# Designing a minibinder against the HTH-type transcriptional repressor YtrA

Target sequence: MKLPIRVSEESREPIYHQIESQIKALIVGGQLSPGTSLPSIRALATELGCSVITTRRAYQNLEIKGFIKTAQGKGTFVREVEDTVQKETKHKAAYDAFRKAISQAEQLGCSREEMQMIFQQLMKEGK

Starting binder: MNLFEKLKERVANILFKYKNASIEEQIRQLEQYGIQLQSQGYYGAGLSEEEQEELKKFEKFFDEELEKLYDKLDNQ

Here is the predicted structure of the unmutated complex.
């Protein structure tokens, strides 16, 4: 399968961390369900144009943190994450999304009070 | 200077330039150089068998240097 992830040379984060973060978000967000087979480290490195060592580092980190597991001779698979880990990861992803939206609104000149009013409106819409 | 020594020297220059930066920044810089090498097509037509072998040597050297930085990060 091809993962819907990309690496950016403009990011301040190392590439292994970019890969790790995007796969983690896909798992926690439900786009990659438990038991889903992931590409091999070689296949992913070829897709992204990076070193195999970099993709191996990302997968190792994800495995240590409990998001994926490697079955020898069978490949790498998405794990079911513990509720605490899922909640914390989801919270951080949502926080970062709101932080980006707030930054864009600040650049447009929105005050914090205006942002609060807009947020309350959006929450009432149920979207 | 052969292809292996030329590319190795460029890695050394990057590591020297960023020697006082954080380990994460050194990793980021080295990782980006690897991507730039692949995107620039240095694997393109025109490489002799000797140059292809030198490139394999360089890839091994590059991976070893990157792994050293990952190990340093883990010991931080």
């Amino acid at each position: 399968m091809k993962l819907p992830i990309r690496v950016s040379e403009e990011s301040r984060e190392p590439i292994y961390h970019q890969i790790e973060s995007q796969i983690k978000a896909l798992i926690v967000g439900g786009q990659l369900s438990p038991g889903t087979s992931l590409p091999s480290i070689r296949a992913l490195a070829t897709e992204l144009g990076c070193s195999v060592i970099t993709t191996r580092r990302a997968y190792q980190n994800l495995e240590i943190k409990g998001f994926i597991k490697t079955a020898q001779g069978k490949g790498t698979f998405v794990r079911e994450v513990e509720d605490t880990v899922q909640k914390e990861t989801k919270h951080k992803a949502a926080y970062d999304a709101f932080r980006k939206a707030i930054s864009q609104a600040e650049q447009l000149g929105c005050s914090r009070e205006e942002m609060q009013m807009i947020f309350q409106q959006l929450m009432k819409e149920g979207k | 200077m052969n292809l292996f020594e030329k590319l190795k020297e460029r890695v050394a220059n990057i590591l020297f330039k960023y020697k006082n930066a954080s380990i994460e920044e050194q990793i980021r810089q080295l990782e980006q150089y690897g991507i730039q090498l692949q995107s620039q097509g240095y694997y393109g037509a025109g490489l002799s068998e000797e140059e292809q072998e030198e490139l394999k040597k360089f890839e091994k050297f590059f991976d070893e240097e990157l792994e050293k930085l990952y190990d340093k990060l883990d010991n931080q």

Every structure and binding outcome here is computed, and none comes from a measurement.

## The target's E9–Y16 stretch and R57

Round 1 combines R28->Q, Q32->Y and Q36->K in binder helix 2 with D74->Y in helix 3. Originally, R28 lies along target R12–P14 and hydrogen-bonds to the S11 backbone, Q32 bonds to the target E9 backbone, Q36 grazes E9, and D74 forms a salt bridge with target R57. Predicted binding is far weaker. The variant has no reliable placement, and the loss cannot be assigned to any one substitution.

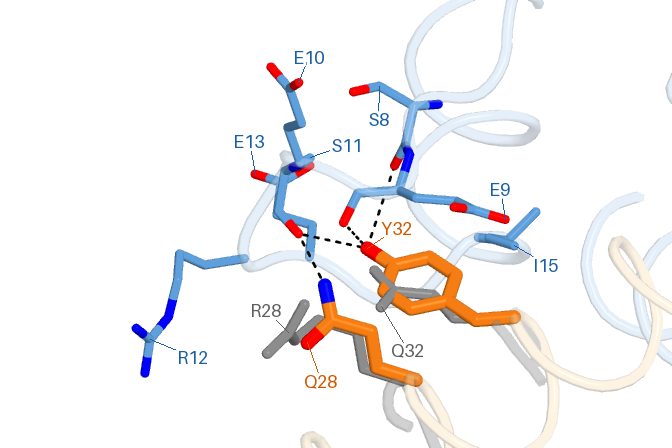
R28->Q and Q32->Y near target S8–E13 and I15, with old side chains gray, new ones orange and target residues blue. Throughout, dashed lines are the polar contacts of just the one model drawn; the text goes by what most predictions agree on, which may be fewer bonds.

Round 2 makes E31->T in helix 2, where the glutamate touches target P14 and hydrogen-bonds to the backbone of I15 and Y16. The result is a large predicted loss, with no dependable complex. The carboxylate probably caps exposed backbone amides at the start of a target helix, a job for which threonine is too short and lacks the charge.

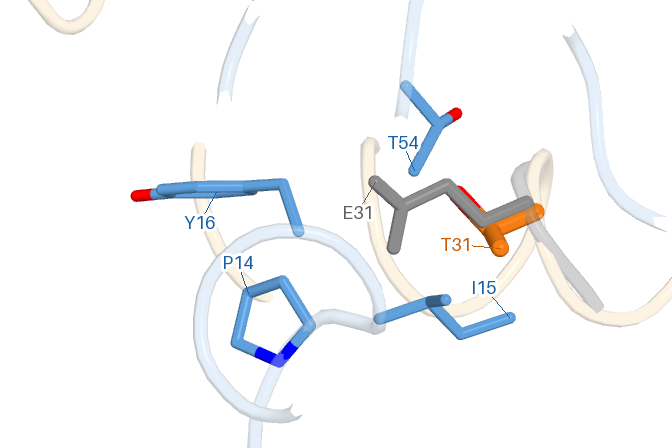
E31->T laid onto the earlier design's pose, with target P14, I15, Y16 and T54.

Round 3 tries Y70->V in helix 3. The tyrosine rests against target Y16, I53, T54 and R57 and hydrogen-bonds to T54. Valine is strongly disfavored by the calculation, and its docking is uncertain. A small branched side chain likely cannot span this patch.

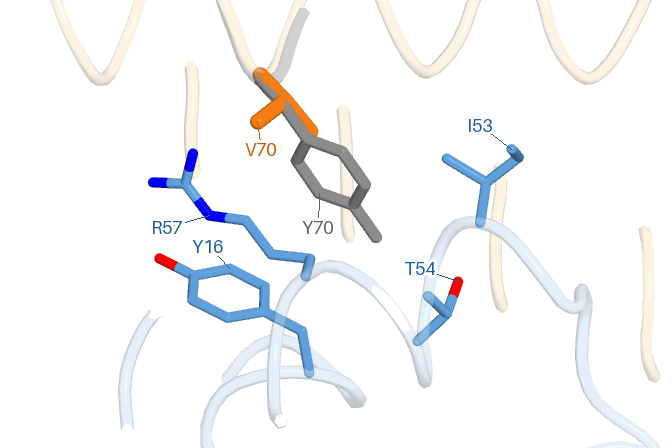
Y70->V overlaid on the earlier design's pose, with target Y16, I53, T54 and R57.

Round 4 introduces Q36->R at a helix 2 position that only brushes target E9. It comes out ahead in the prediction and becomes the best design so far. Arginine also just skims E9, so the contacts do not explain the gain, though longer-range charge attraction may contribute.

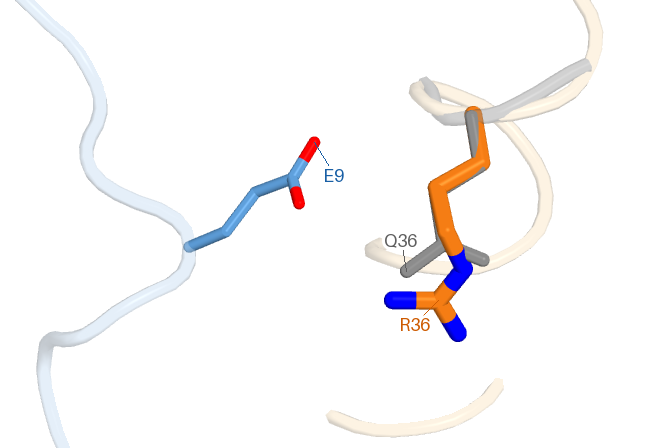
Q36->R beside target E9.

## The target's G49–R57 segment and Y16

Round 5 makes Q38->M in helix 2, where glutamine sits against G49 in a target loop. The predicted effect is strongly negative. Methionine keeps that contact and also reaches target C50, so the cause is unclear. A polar amide may suit the loop's backbone better.

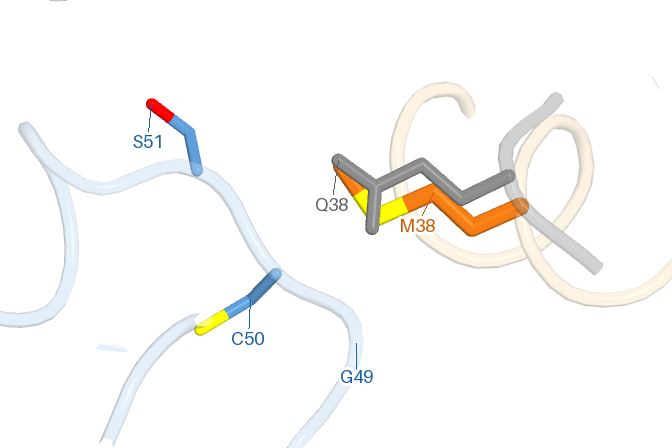
Q38->M beside target G49, C50 and S51.

Round 6 uses Y70->F to remove the hydroxyl from the binder tyrosine that bonds to target T54. This brings a predicted gain, and F70 is carried forward with R36. The ring stays against target Y16, I53 and R57 but leaves T54. Elsewhere, binder E31 gains a hydrogen bond to T54, binder E24 gains one to target Y16, and binder F62 meets target S51. The ring seems to be the useful part, and dropping the hydroxyl may free T54 for E31.

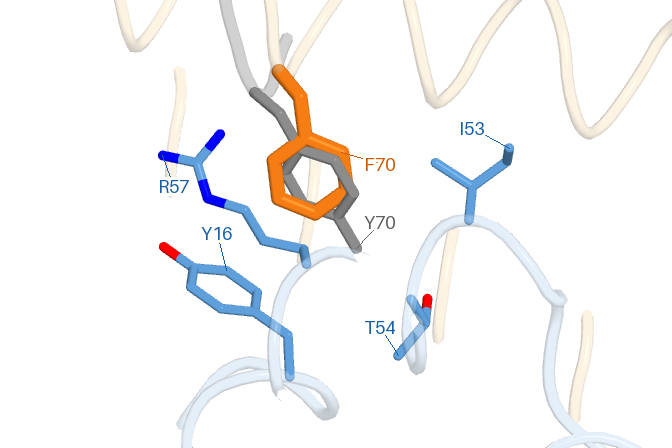
Y70->F among target Y16, I53, T54 and R57.

Round 7 applies I27->D to a helix 2 residue that leans on target Y16. The variant falls far behind in the prediction and cannot be placed with confidence. Aspartate probably removes a hydrophobic contact while burying a charge beside the aromatic ring.

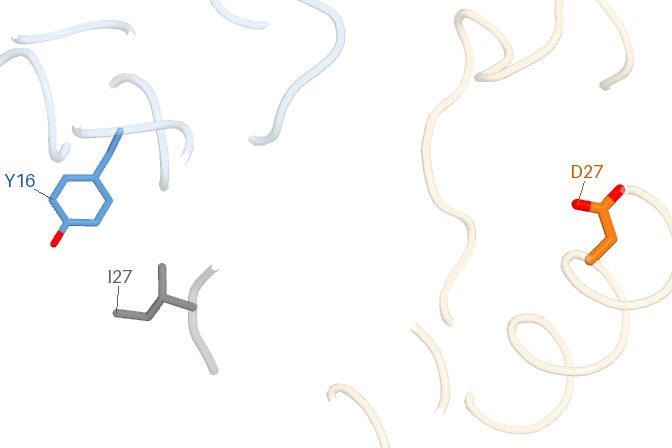
I27->D superimposed on the earlier design's pose, with target Y16.

## Binder helix 2 and the loop around target E9

Round 8 tests Q32->K. The glutamine touches target E9 and hydrogen-bonds to the backbone of E9 and S11. Predicted binding is about the same, so Q32 stays. Lysine still touches E9 but makes neither bond, suggesting that those bonds add little or that its charge compensates.

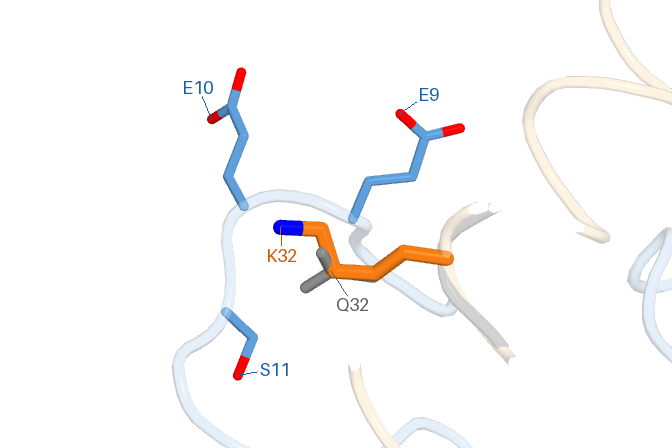
Q32->K beside target E9, E10 and S11.

Round 9 combines I35->H, S39->I and Q40->G in helix 2 with F62->L in helix 3. Beforehand, I35 contacts target E9, I15 and C50, F62 contacts target S51, and binder S39 and Q40 have no steady partner. The set is favored by the calculation, and all four join the best design so far.

H35 nestles against target V7, E9 and I15 and hydrogen-bonds to the backbone of L48 and G49. Binder I39 grazes E9, while G40 and L62 make no lasting contact. Binder Q32 moves its bond from the target E9 backbone to that of S8 and now touches I15. Histidine's mix of packing and hydrogen bonding is a plausible contributor, but no variant isolates it.

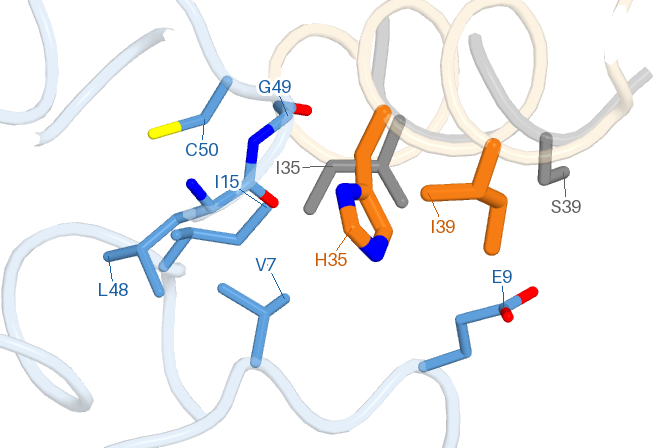
I35->H and S39->I with target V7, E9, I15 and L48–C50.

Round 10 makes I39->R, replacing a side chain in faint contact with target E9. The predicted effect is neutral, and I39 remains. Arginine lies against E9 and forms a salt bridge, perhaps too exposed to water to add much.

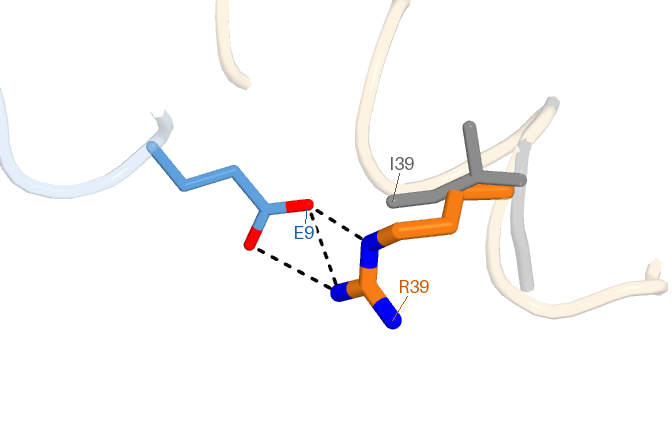
I39->R beside target E9.

Round 11 brings together R28->F, E31->D, Q32->D and R36->F. In the best design so far, R28 follows target S11–P14, E31 bonds to target I15, Y16 and T54, Q32 meets target S8 and I15, and R36 brushes target E9. A large predicted loss follows, with no trustworthy binding mode. A shortened helix-capping side chain or added negative charge near E9 could be responsible, but the four effects cannot be separated.

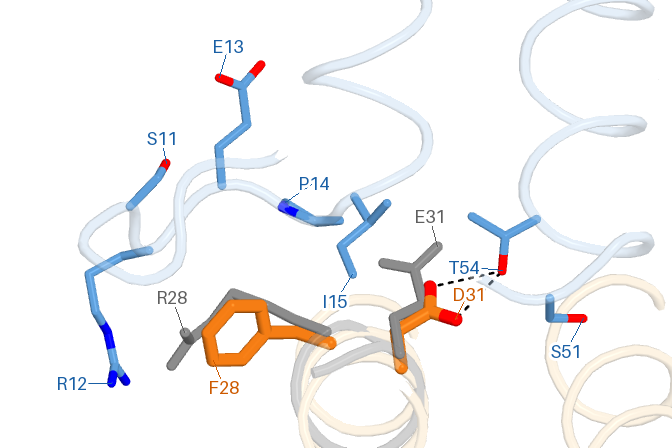
E31->D and R28->F with target S11–I15, S51 and T54.

Round 12 combines E24->D, I27->Y and R28->K in helix 2 with D63->E in helix 3. Binder E24 and I27 engage target Y16, R28 lines target S11–P14, and D63 hydrogen-bonds to target S51 while touching I53. Predicted binding is much weaker, and the complex is left unresolved. Three substitutions keep their charge but alter reach or shape, and the fourth adds bulk. Any of them might spoil the fit.

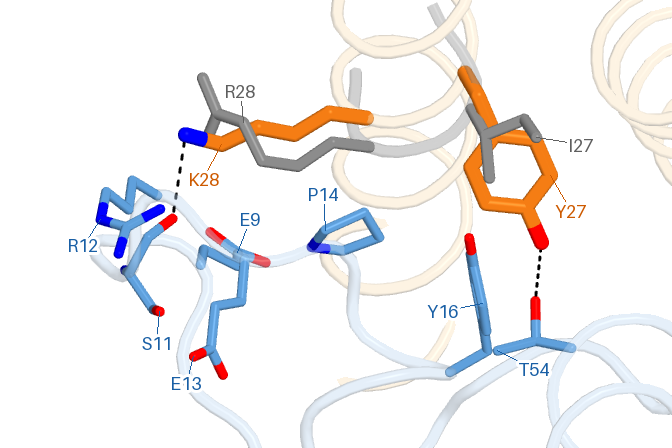
R28->K and I27->Y with target E9, S11–P14, Y16 and T54.

## Binder helix 3 and the polar rim

Round 13 tries D74->S at the binder's salt bridge with target R57. The prediction hardly moves, and D74 is retained. Serine hydrogen-bonds to R57 instead, so a neutral polar partner appears sufficient.

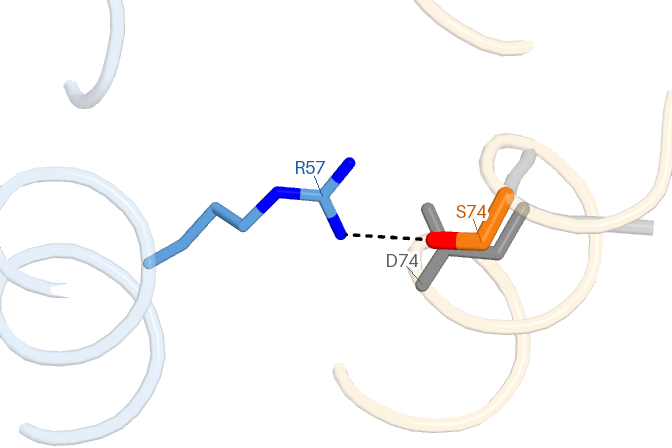
D74->S beside target R57.

Round 14 makes F70->W, enlarging the ring that sits against target Y16, I53 and R57. It comes out far behind in the prediction. Tryptophan keeps those partners and adds T54, but binder L66 loses contact with target I53. The extra bulk may disturb neighboring packing.

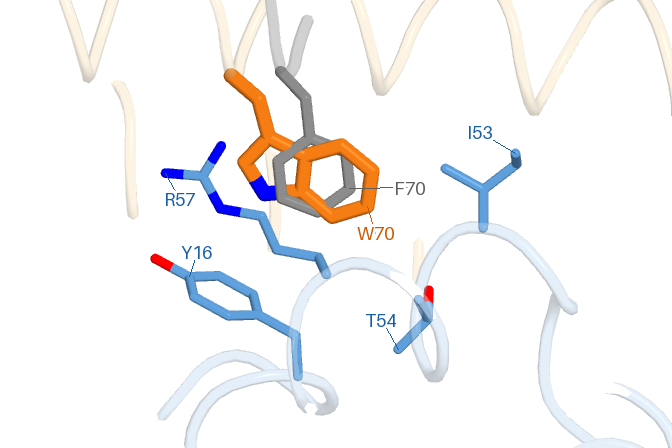
F70->W among target Y16, I53, T54 and R57.

Round 15 applies E67->M to the helix 3 glutamate that forms a salt bridge with target R56. The calculation shows no clear preference, so E67 stays. Methionine settles against target I53 instead, possibly trading the charge pair for a hydrophobic contact of similar worth.

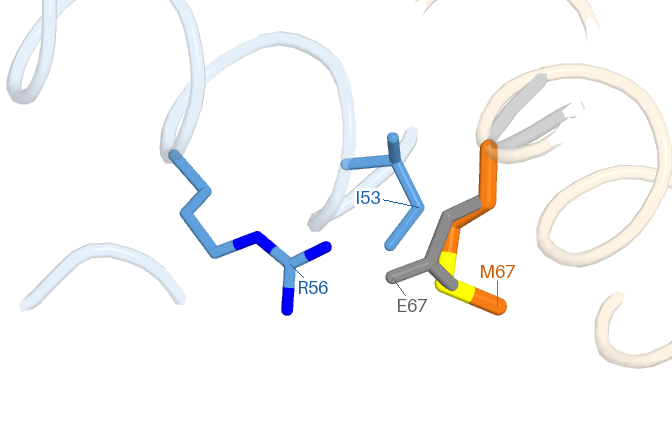
E67->M with target I53 and R56.

Round 16 tests Q32->N, shortening the side chain that bonds to the target S8 backbone and touches I15. Predicted binding is essentially unchanged, and Q32 is kept. Asparagine contacts target E9 and bonds to its backbone, while binder R36 gains packing and a backbone hydrogen bond with E9. This loop seems to accept several arrangements.

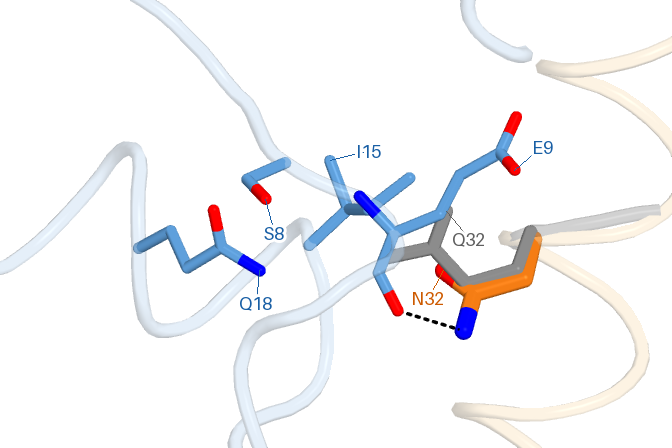
Q32->N with target S8, E9, I15 and Q18.

## The whole interface

The best design overall comes from round 9 and carries I35->H, Q36->R, S39->I, Q40->G, F62->L and Y70->F. Its predicted binding is far stronger than the starting binder's, and its interface is modelled with confidence.

Final binder: MNLFEKLKERVANILFKYKNASIEEQIRQLEQYGHRLQIGGYYGAGLSEEEQEELKKFEKFLDEELEKLFDKLDNQ

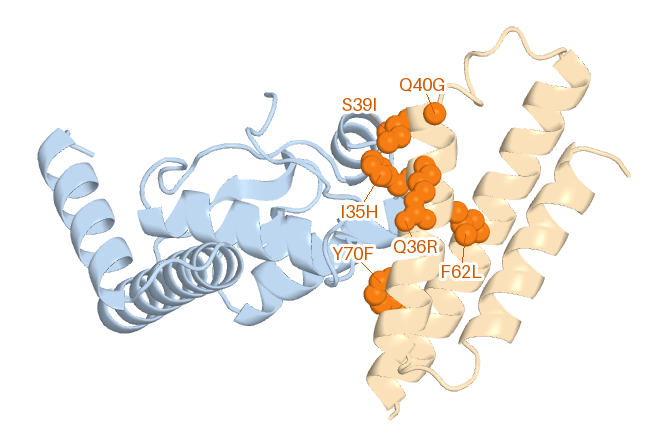
The final complex, with the target pale blue, the binder pale orange and side chains that differ from the start as orange spheres.

The predictions favor a binder built around three positions: glutamate at 31 for the backbone of target I15 and Y16, a hydrophobic residue such as isoleucine at 27 against Y16, and phenylalanine at 70 among target Y16, I53 and R57. They also prefer arginine to glutamine at binder position 36, and glutamine to methionine at 38. Binder H35, R28 and D63 are reasonable to keep, although they change only in combinations. Positions 32, 39, 67 and 74 are more forgiving, and making or breaking a salt bridge at the last three has little predicted effect.

The calculation argues against threonine at binder position 31, aspartate at 27, and a side chain as small as valine or as large as tryptophan at 70. As binder M38 and W70 show, touching more of the target does not ensure stronger predicted binding.